Side-chain swaps in a nanobody directed at a DUF982 domain-containing protein

Target, a DUF982 domain-containing protein from the Rhizobium/Agrobacterium group: MSQHLWPTPIQFETSDGYAYSVNGPREALEALVSIFPDKFGSRYDEAVQACKAVLEGQAATDTTRSKFLSSLNENGLRVIDA

Starting nanobody: QVQLVESGGGLVQAGGSLRLSCAASGFTFSNSAMRWYRQAPGKEREWVAAIGKNGYNTYYADSVKGRFTISRDNAKNTVYLQMNSLKPEDTAVYYCNVLLLGESGDADEYWGQGTQVTVSA

Computed backbone of the complex, before any changes:
Amino acid sequence: MSQHLWPTPIQFETSDGYAYSVNGPREALEALVSIFPDKFGSRYDEAVQACKAVLEGQAATDTTRSKFLSSLNENGLRVIDA
Amino acid sequence: QVQLVESGGGLVQAGGSLRLSCAASGFTFSNSAMRWYRQAPGKEREWVAAIGKNGYNTYYADSVKGRFTISRDNAKNTVYLQMNSLKPEDTAVYYCNVLLLGESGDADEYWGQGTQVTVSA
């Protein structure tokens, strides 16, 4: 099993109309830091920490997907396909 | 080197007000969202407020909405937290925070040393 891939990617868009596809915790962490404009809330923080933990070998990949989705909702980013 | 320095904490009676400041250096302040957190004794650090890079978008935890106002002055590299109608439950060390992209796509969190806010009944 690939340690850093989700079963299906998550696609979302920002308010400027650009769409992104995220395949696992590494790409999710990059999106959380570089693409999320305002970076607020406890769901956002949980997603960051979960992705970091997986990349440090301290957690399983499967918990990060739902936390990333929750962070998108909290930060008002539209999910296109999950 | 990234540096965040909070100030403005103190002792205040319930119902009172305080204004916290966070002076930032070592990164491009005007390109970064800024955040305030707090930690009460024996509790985990919790998010309080956030402000977008241009100051237009502000966000608050439910426990402080309507009482706290976050703002920023990009010319002074400073973020502020105006705290009104303070309650004993607001007693905590308050920290400002920035999250920056590190090398290899890692997320680097930076924290100030914090400023103590104590609200007496």
């Amino acid at each position: 099993m690939s340690q850093h891939l989700w079963p299906t990617p998550i696609q979302f868009e920002t308010s400027d109309g650009y769409a992104y596809s995220v395949n696992g915790p590494r790409e999710a962490l990059e999106a959380l830091v570089s693409i999320f404009p305002d970076k607020f809330g406890s769901r956002y923080d949980e997603a960051v920490q979960a992705c970091k933990a997986v990349l440090e070998g301290q957690a399983a990949t499967d918990t990060t997907r739902s936390k990333f989705l929750s962070s998108l909702n909290e930060n008002g980013l539209r999910v296109i396909d999950a | 080197q990234v540096q965040l320095v909070e100030s403005g904490g103190g002792l205040v009676q319930a119902g009172g007000s305080l204004r916290l400041s966070c002076a930032a250096s070592g990164f491009t302040f005007s390109n970064s969202a800024m955040r305030w957190y707090r930690q009460a004794p024996g509790k985990e650090r919790e998010w309080v407020a956030a402000i977008g890079k241009n100051g237009y978008n502000t966000y608050y935890a439910d426990s402080v909405k309507g009482r706290f106002t976050i703002s920023r002055d990009n010319a002074k590299n400073t973020v502020y937290l105006q705290m009104n109608s303070l309650k004993p439950e607001d007693t905590a060390v308050y920290y400002c925070n920035v999250l920056l992209l590190g090398e290899s796509g890692d997320a680097d969190e930076y924290w100030g040393q914090g400023t103590q806010v104590t609200v007496s009944a």

The site comprised two helical stretches of the target, Arg26 to Ser34 and Ser42 to Glu56, and the loop between them, Pro37 to Gly41. It mixed nonpolar side chains (Leu29, Val33, Phe40, Val48) with charged ones (Asp38, Lys39, Asp45, Lys52). Numbering is sequential along each chain, not by an antibody scheme.

All structures and binding changes described here were computed, not observed. Each variant carried one swap in the nanobody and was compared with the template, the best design up to that point, initially the starting sequence.

Ala107Ile altered a CDR3 residue that lay against target Leu29 and hydrogen-bonded through its backbone to target Lys52. One would expect this variant to bind much more weakly than the template. It could not be placed reliably on the target. Isoleucine is bulky and branched near the backbone, and may have kept the loop from approaching the helices.

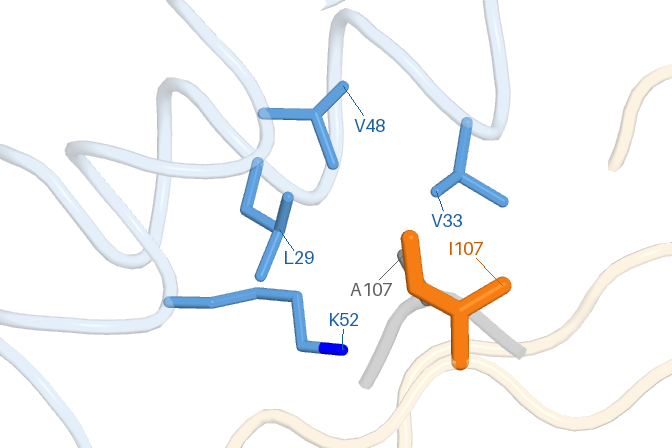
Ala107Ile with target Leu29, Val33, Val48 and Lys52; in the close-ups the old side chain is gray, the new one orange and target residues blue. In every panel, a dashed line is a polar contact in that particular model; only those that persist from model to model count as bonds in the text.

Gly105Ser added a side chain where CDR3 only grazed target Leu29 and Glu30. The swap likely left complex formation about unaffected, and it was not retained. The serine rested against Glu30, but a small contact with a flexible, charged side chain probably offered little.

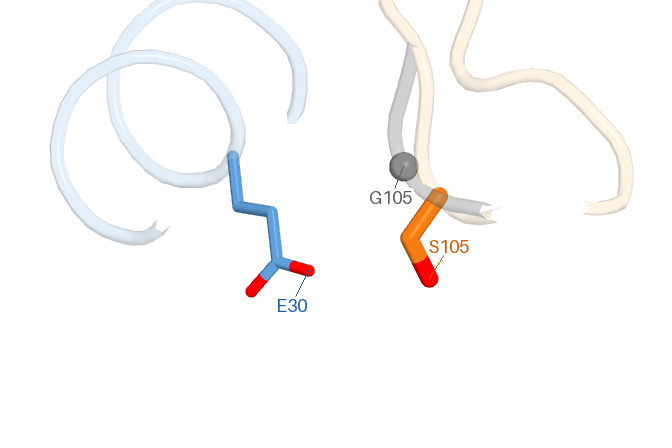
Gly105Ser with target Glu30.

Leu99Val shortened a CDR3 side chain that contacted target Val33 and Tyr44. The sequence containing it was predicted to bind far more loosely. No dependable pose emerged. In this template, the reach of leucine may have been needed to hold CDR3 against the nonpolar patch.

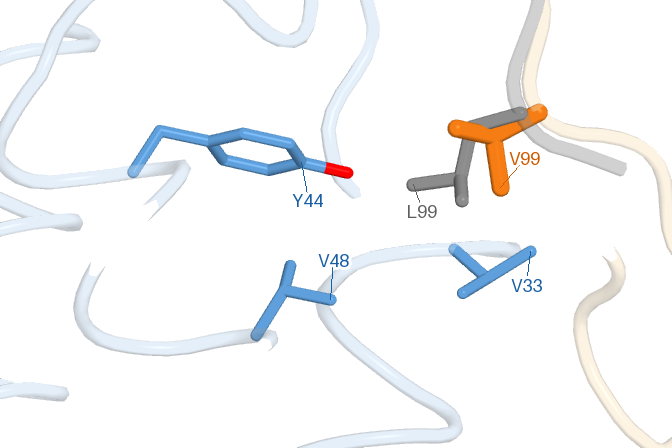
Leu99Val, overlaid on the template pose, with target Val33, Tyr44 and Val48.

Leu100Pro replaced the next residue, which made only marginal contact with target Val33. Predicted binding after the swap was much weaker, and the docking was uncertain. So slight a contact hardly explains the loss. Proline restricts the backbone and lacks an amide hydrogen, so it may have distorted CDR3.

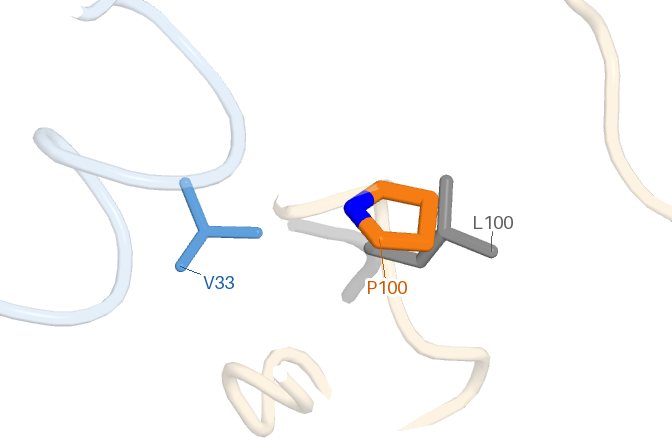
Leu100Pro with target Val33.

Tyr59Leu changed a CDR2 residue that hydrogen-bonded to target Asp38 and lay against both Asp38 and Phe40. It was a large computed loss for binding, with no credible arrangement of the complex. Leucine has neither a hydroxyl for the carboxylate nor a flat ring to lay against the target loop, and either absence could have mattered.

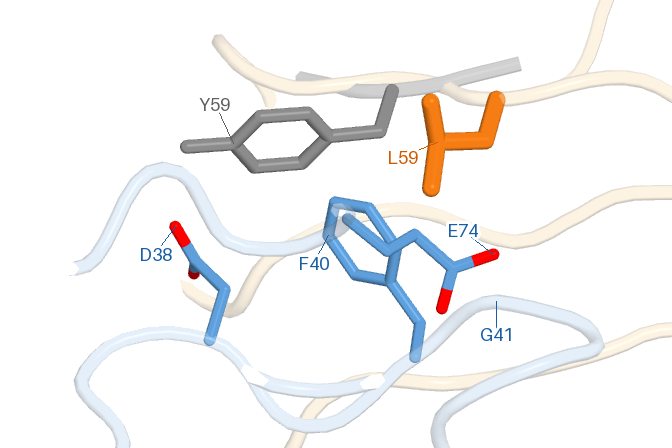
Tyr59Leu with target Asp38, Phe40, Gly41 and Glu74.

Arg35Leu removed a CDR1 side chain that formed a salt bridge with target Asp45 and a hydrogen bond to the backbone of target Lys39. One would expect the variant to bind far more weakly than the template. Its position on the target was unresolved. Arginine had linked the target's loop and helix through polar bonds that leucine cannot make.

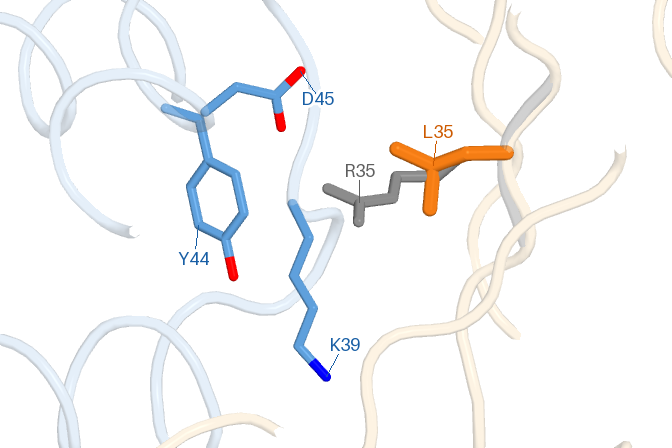
Arg35Leu, overlaid on the template pose, with target Lys39, Tyr44 and Asp45.

Leu101Ile exchanged a CDR3 residue resting on target Val33 for its isomer. The swap likely disfavored complex formation strongly, and it yielded no trustworthy pose. Size and hydrophobicity were conserved, which suggested that moving the branch next to the backbone spoiled the fit or the loop conformation.

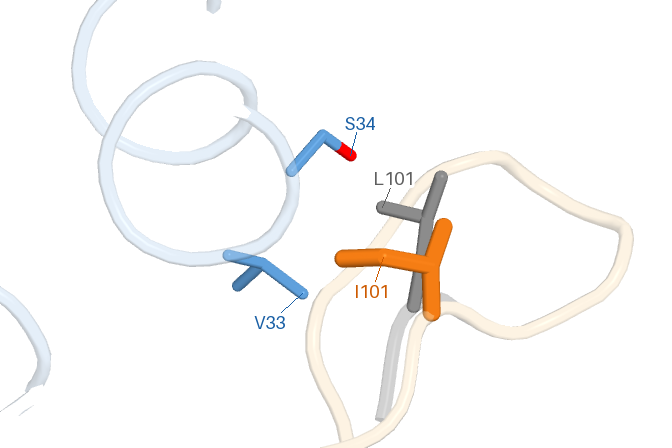
Leu101Ile, overlaid on the template pose, with target Val33 and Ser34.

Gly52Ile introduced a large side chain where CDR2 just brushed target Asp38. The sequence containing it was predicted to bind more loosely, and its placement was doubtful. Nonpolar bulk may have crowded the target loop or shielded the aspartate from water without supplying a partner.

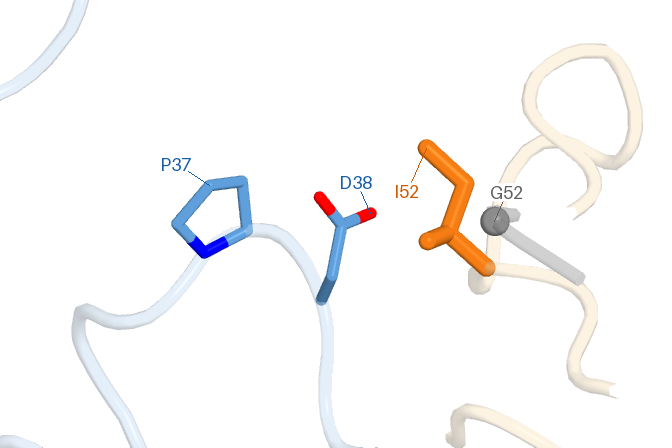
Gly52Ile with target Pro37 and Asp38.

Leu101Phe put an aromatic ring in place of the leucine that contacted target Val33. Modelled binding after the swap was much weaker, with no well-defined complex. Taken with the isoleucine variant, this implied that the position depended on the shape of leucine and that hydrophobicity alone was insufficient.

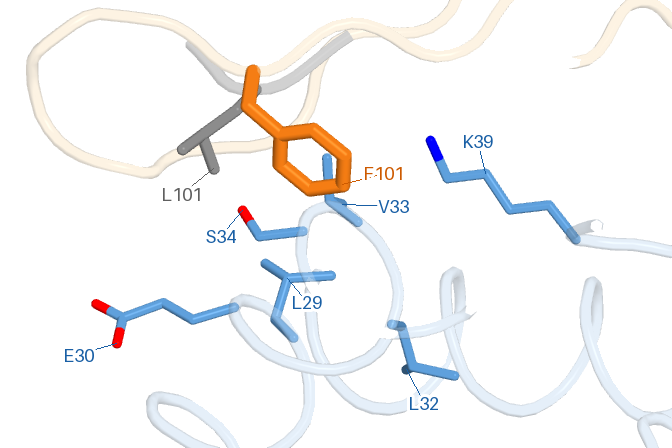
Leu101Phe, overlaid on the template pose, with target Leu29, Glu30, Leu32, Val33, Ser34 and Lys39.

Glu109Tyr replaced a CDR3 residue that hydrogen-bonded to target Gln49. It was a predicted gain for binding, and the variant became the template. The tyrosine gave up the Gln49 bond, but hydrogen-bonded to target Asp45 and lay against Asp45 and Val48. The gain plausibly came from covering nonpolar helix surface while exchanging a negative charge near Asp45 for a hydrogen-bond donor.

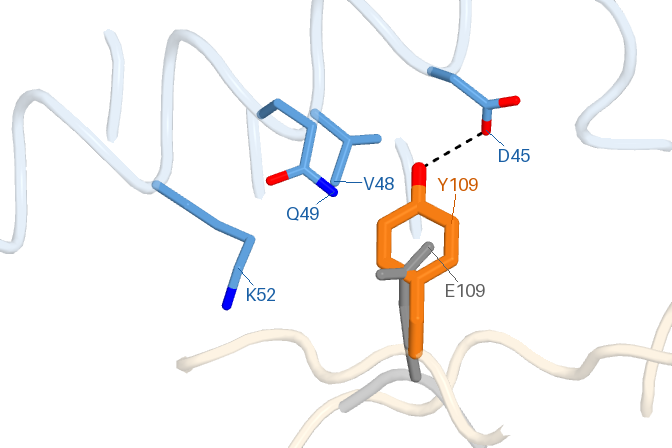
Glu109Tyr with target Asp45, Val48, Gln49 and Lys52.

Tyr109Asp put an acid in place of that tyrosine, with its contacts to target Asp45 and Val48. One would expect this variant to bind more weakly than the new template. The aspartate formed a salt bridge with target Lys52, which apparently did not make up for the lost ring contacts and hydrogen bond.

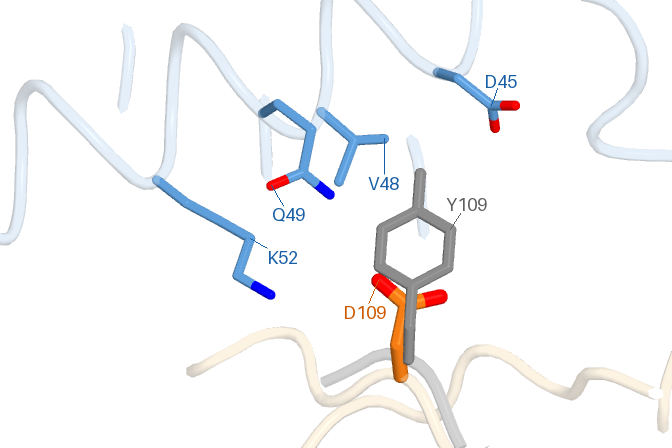
Tyr109Asp with target Asp45, Val48, Gln49 and Lys52.

Tyr59Leu was then made in the Tyr109 template, where Tyr59 still hydrogen-bonded to target Asp38 and contacted Phe40. Here too it likely disfavored complex formation strongly, and no reliable pose was found. The added helix contacts evidently could not substitute for those on the target loop.

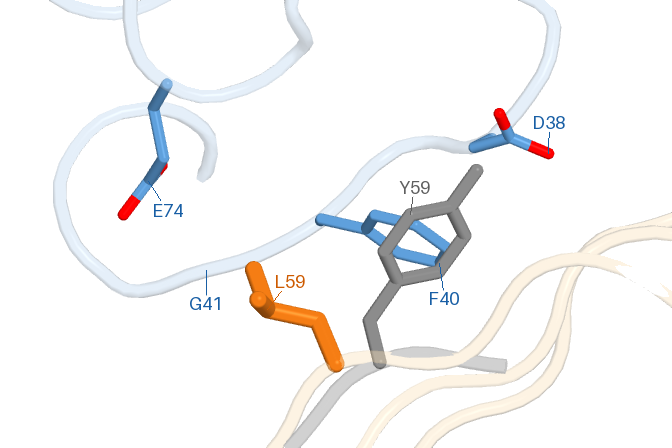
Tyr59Leu in the Tyr109 template, with target Asp38, Phe40, Gly41 and Glu74.

Arg35Asn placed a neutral amide where arginine bonded to target Asp45 and the Lys39 backbone. The sequence containing it was predicted to bind far more loosely, and its docking was indeterminate. Polar asparagine thus served no better than leucine in preserving the complex, pointing to a need for the length and positive charge of arginine.

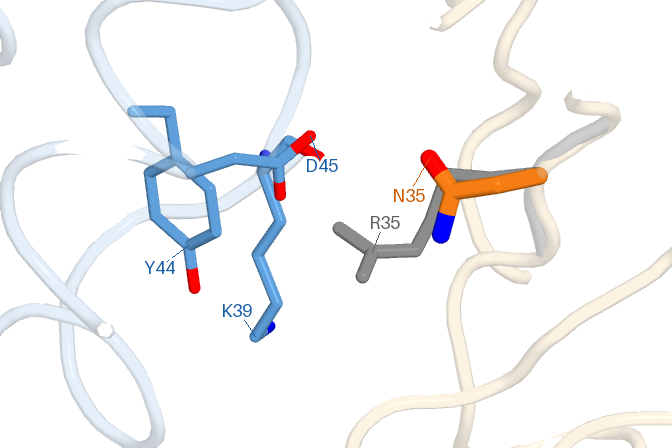
Arg35Asn, overlaid on the template pose, with target Lys39, Tyr44 and Asp45.

Ala50Val enlarged a CDR2 residue that sat against target Phe40. Computed binding after the swap was much weaker, and the variant lacked a convincing pose. Nanobody Trp47 and Tyr59 also bordered Phe40, so there was probably no space for two more methyl groups.

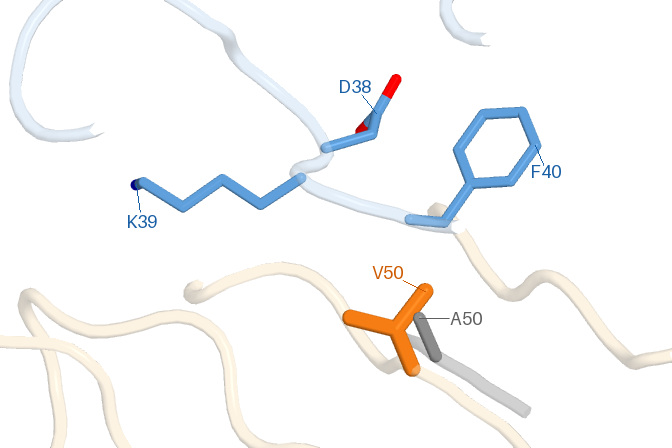
Ala50Val with target Asp38, Lys39 and Phe40.

Tyr59Val substituted a small branched residue for the tyrosine that engaged target Asp38 and Phe40. It was a large predicted loss for binding and left the pose in doubt. Like leucine, valine lacks both ring and hydroxyl, so these variants did not reveal which feature counted more.

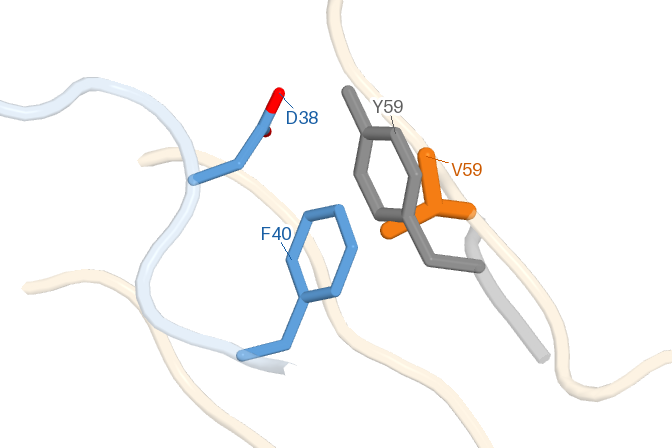
Tyr59Val with target Asp38 and Phe40.

Tyr109Gly deleted the side chain that contacted target Asp45 and Val48. One would expect the variant to bind much more weakly than the template. It had no secure placement. Unlike glutamate or aspartate, glycine offered no alternative side-chain bond to the helix, and it may also have loosened CDR3.

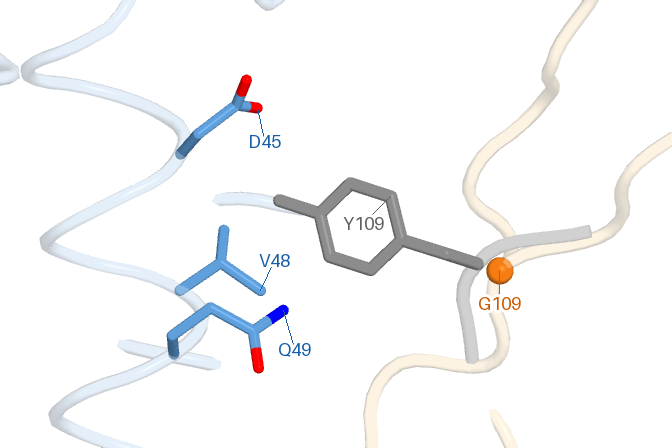
Tyr109Gly with target Asp45, Val48 and Gln49.

Ala33Leu enlarged a CDR1 residue that lay against target Asp38 and Lys39. The swap likely disfavored complex formation strongly, and the complex could not be modelled with assurance. As at nanobody positions 50 and 52, a small residue seemed to let the target loop come close.

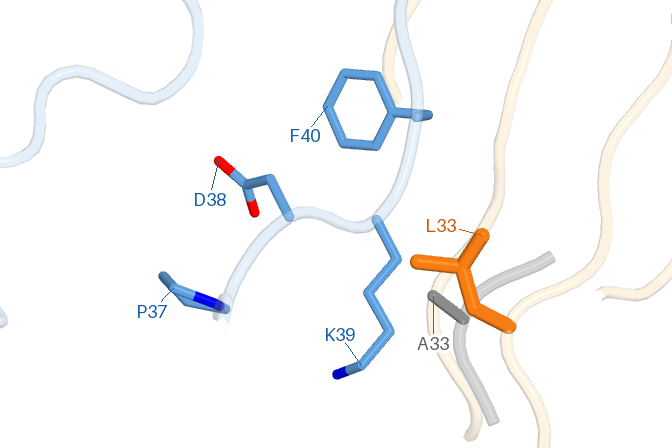
Ala33Leu with target Pro37, Asp38, Lys39 and Phe40.

Leu99Val was made again, now in the Tyr109 template, where the leucine contacted target Val33, Tyr44 and Val48. The sequence containing it was predicted to bind far more tightly, and it became the template. Valine only skimmed target Val33, Lys39 and Tyr44, while nanobody Arg35 gained contact with Tyr44. With Tyr109 covering Val48, the reach of leucine may have become dispensable, and a shorter residue may have let Arg35 settle closer. The contacts did not fully explain the reversal, but the same swap had opposite predicted effects in templates differing only at position 109.

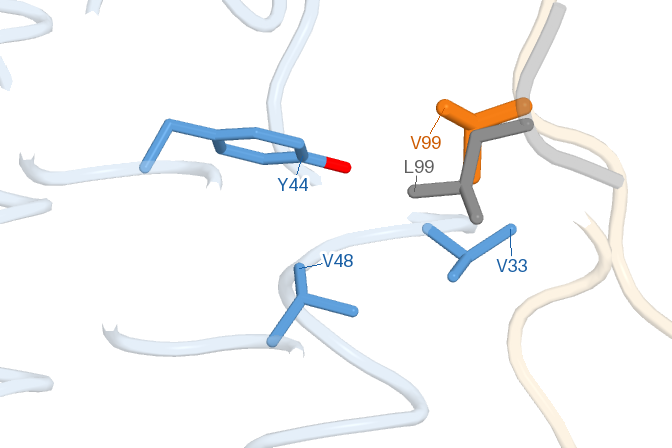
Leu99Val in the Tyr109 template, with target Val33, Tyr44 and Val48.

The best design overall carried Glu109Tyr and Leu99Val. Its predicted binding was much stronger than that of the starting nanobody, although the modelled interface was only moderately certain.

Final nanobody: QVQLVESGGGLVQAGGSLRLSCAASGFTFSNSAMRWYRQAPGKEREWVAAIGKNGYNTYYADSVKGRFTISRDNAKNTVYLQMNSLKPEDTAVYYCNVVLLGESGDADYYWGQGTQVTVSA

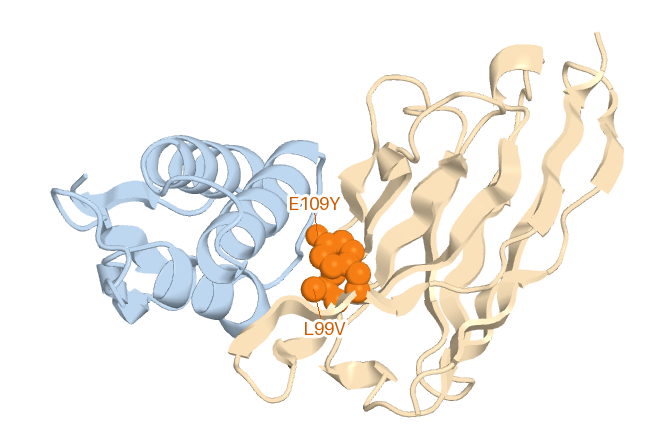
The final complex, with the target pale blue, the nanobody pale orange and the changed side chains, Val99 and Tyr109, as orange spheres.

Overall, the predictions favored a binder that surrounded target Asp45 with hydrogen-bond donors: nanobody Arg35, which also reached the Lys39 backbone, framework Tyr37, which was not varied, and Tyr109, whose ring covered target Val48. At the target loop they favored tyrosine at nanobody position 59 against Asp38 and Phe40, with small residues at positions 33, 50 and 52. On the helices they favored nanobody Leu101 against target Val33 and Ala107 against Leu29, and valine at position 99 only alongside Tyr109. Nanobody Trp47 on target Phe40 and Gly41 also contributed contacts, as did Asp106, paired with target Lys52 but close to the like charge of Glu56; neither was varied. The predictions argued against added bulk facing the target loop or at position 107, aliphatic replacements for Tyr59, neutral ones for Arg35, isoleucine or phenylalanine at 101, proline at 100, and an acid or glycine at 109.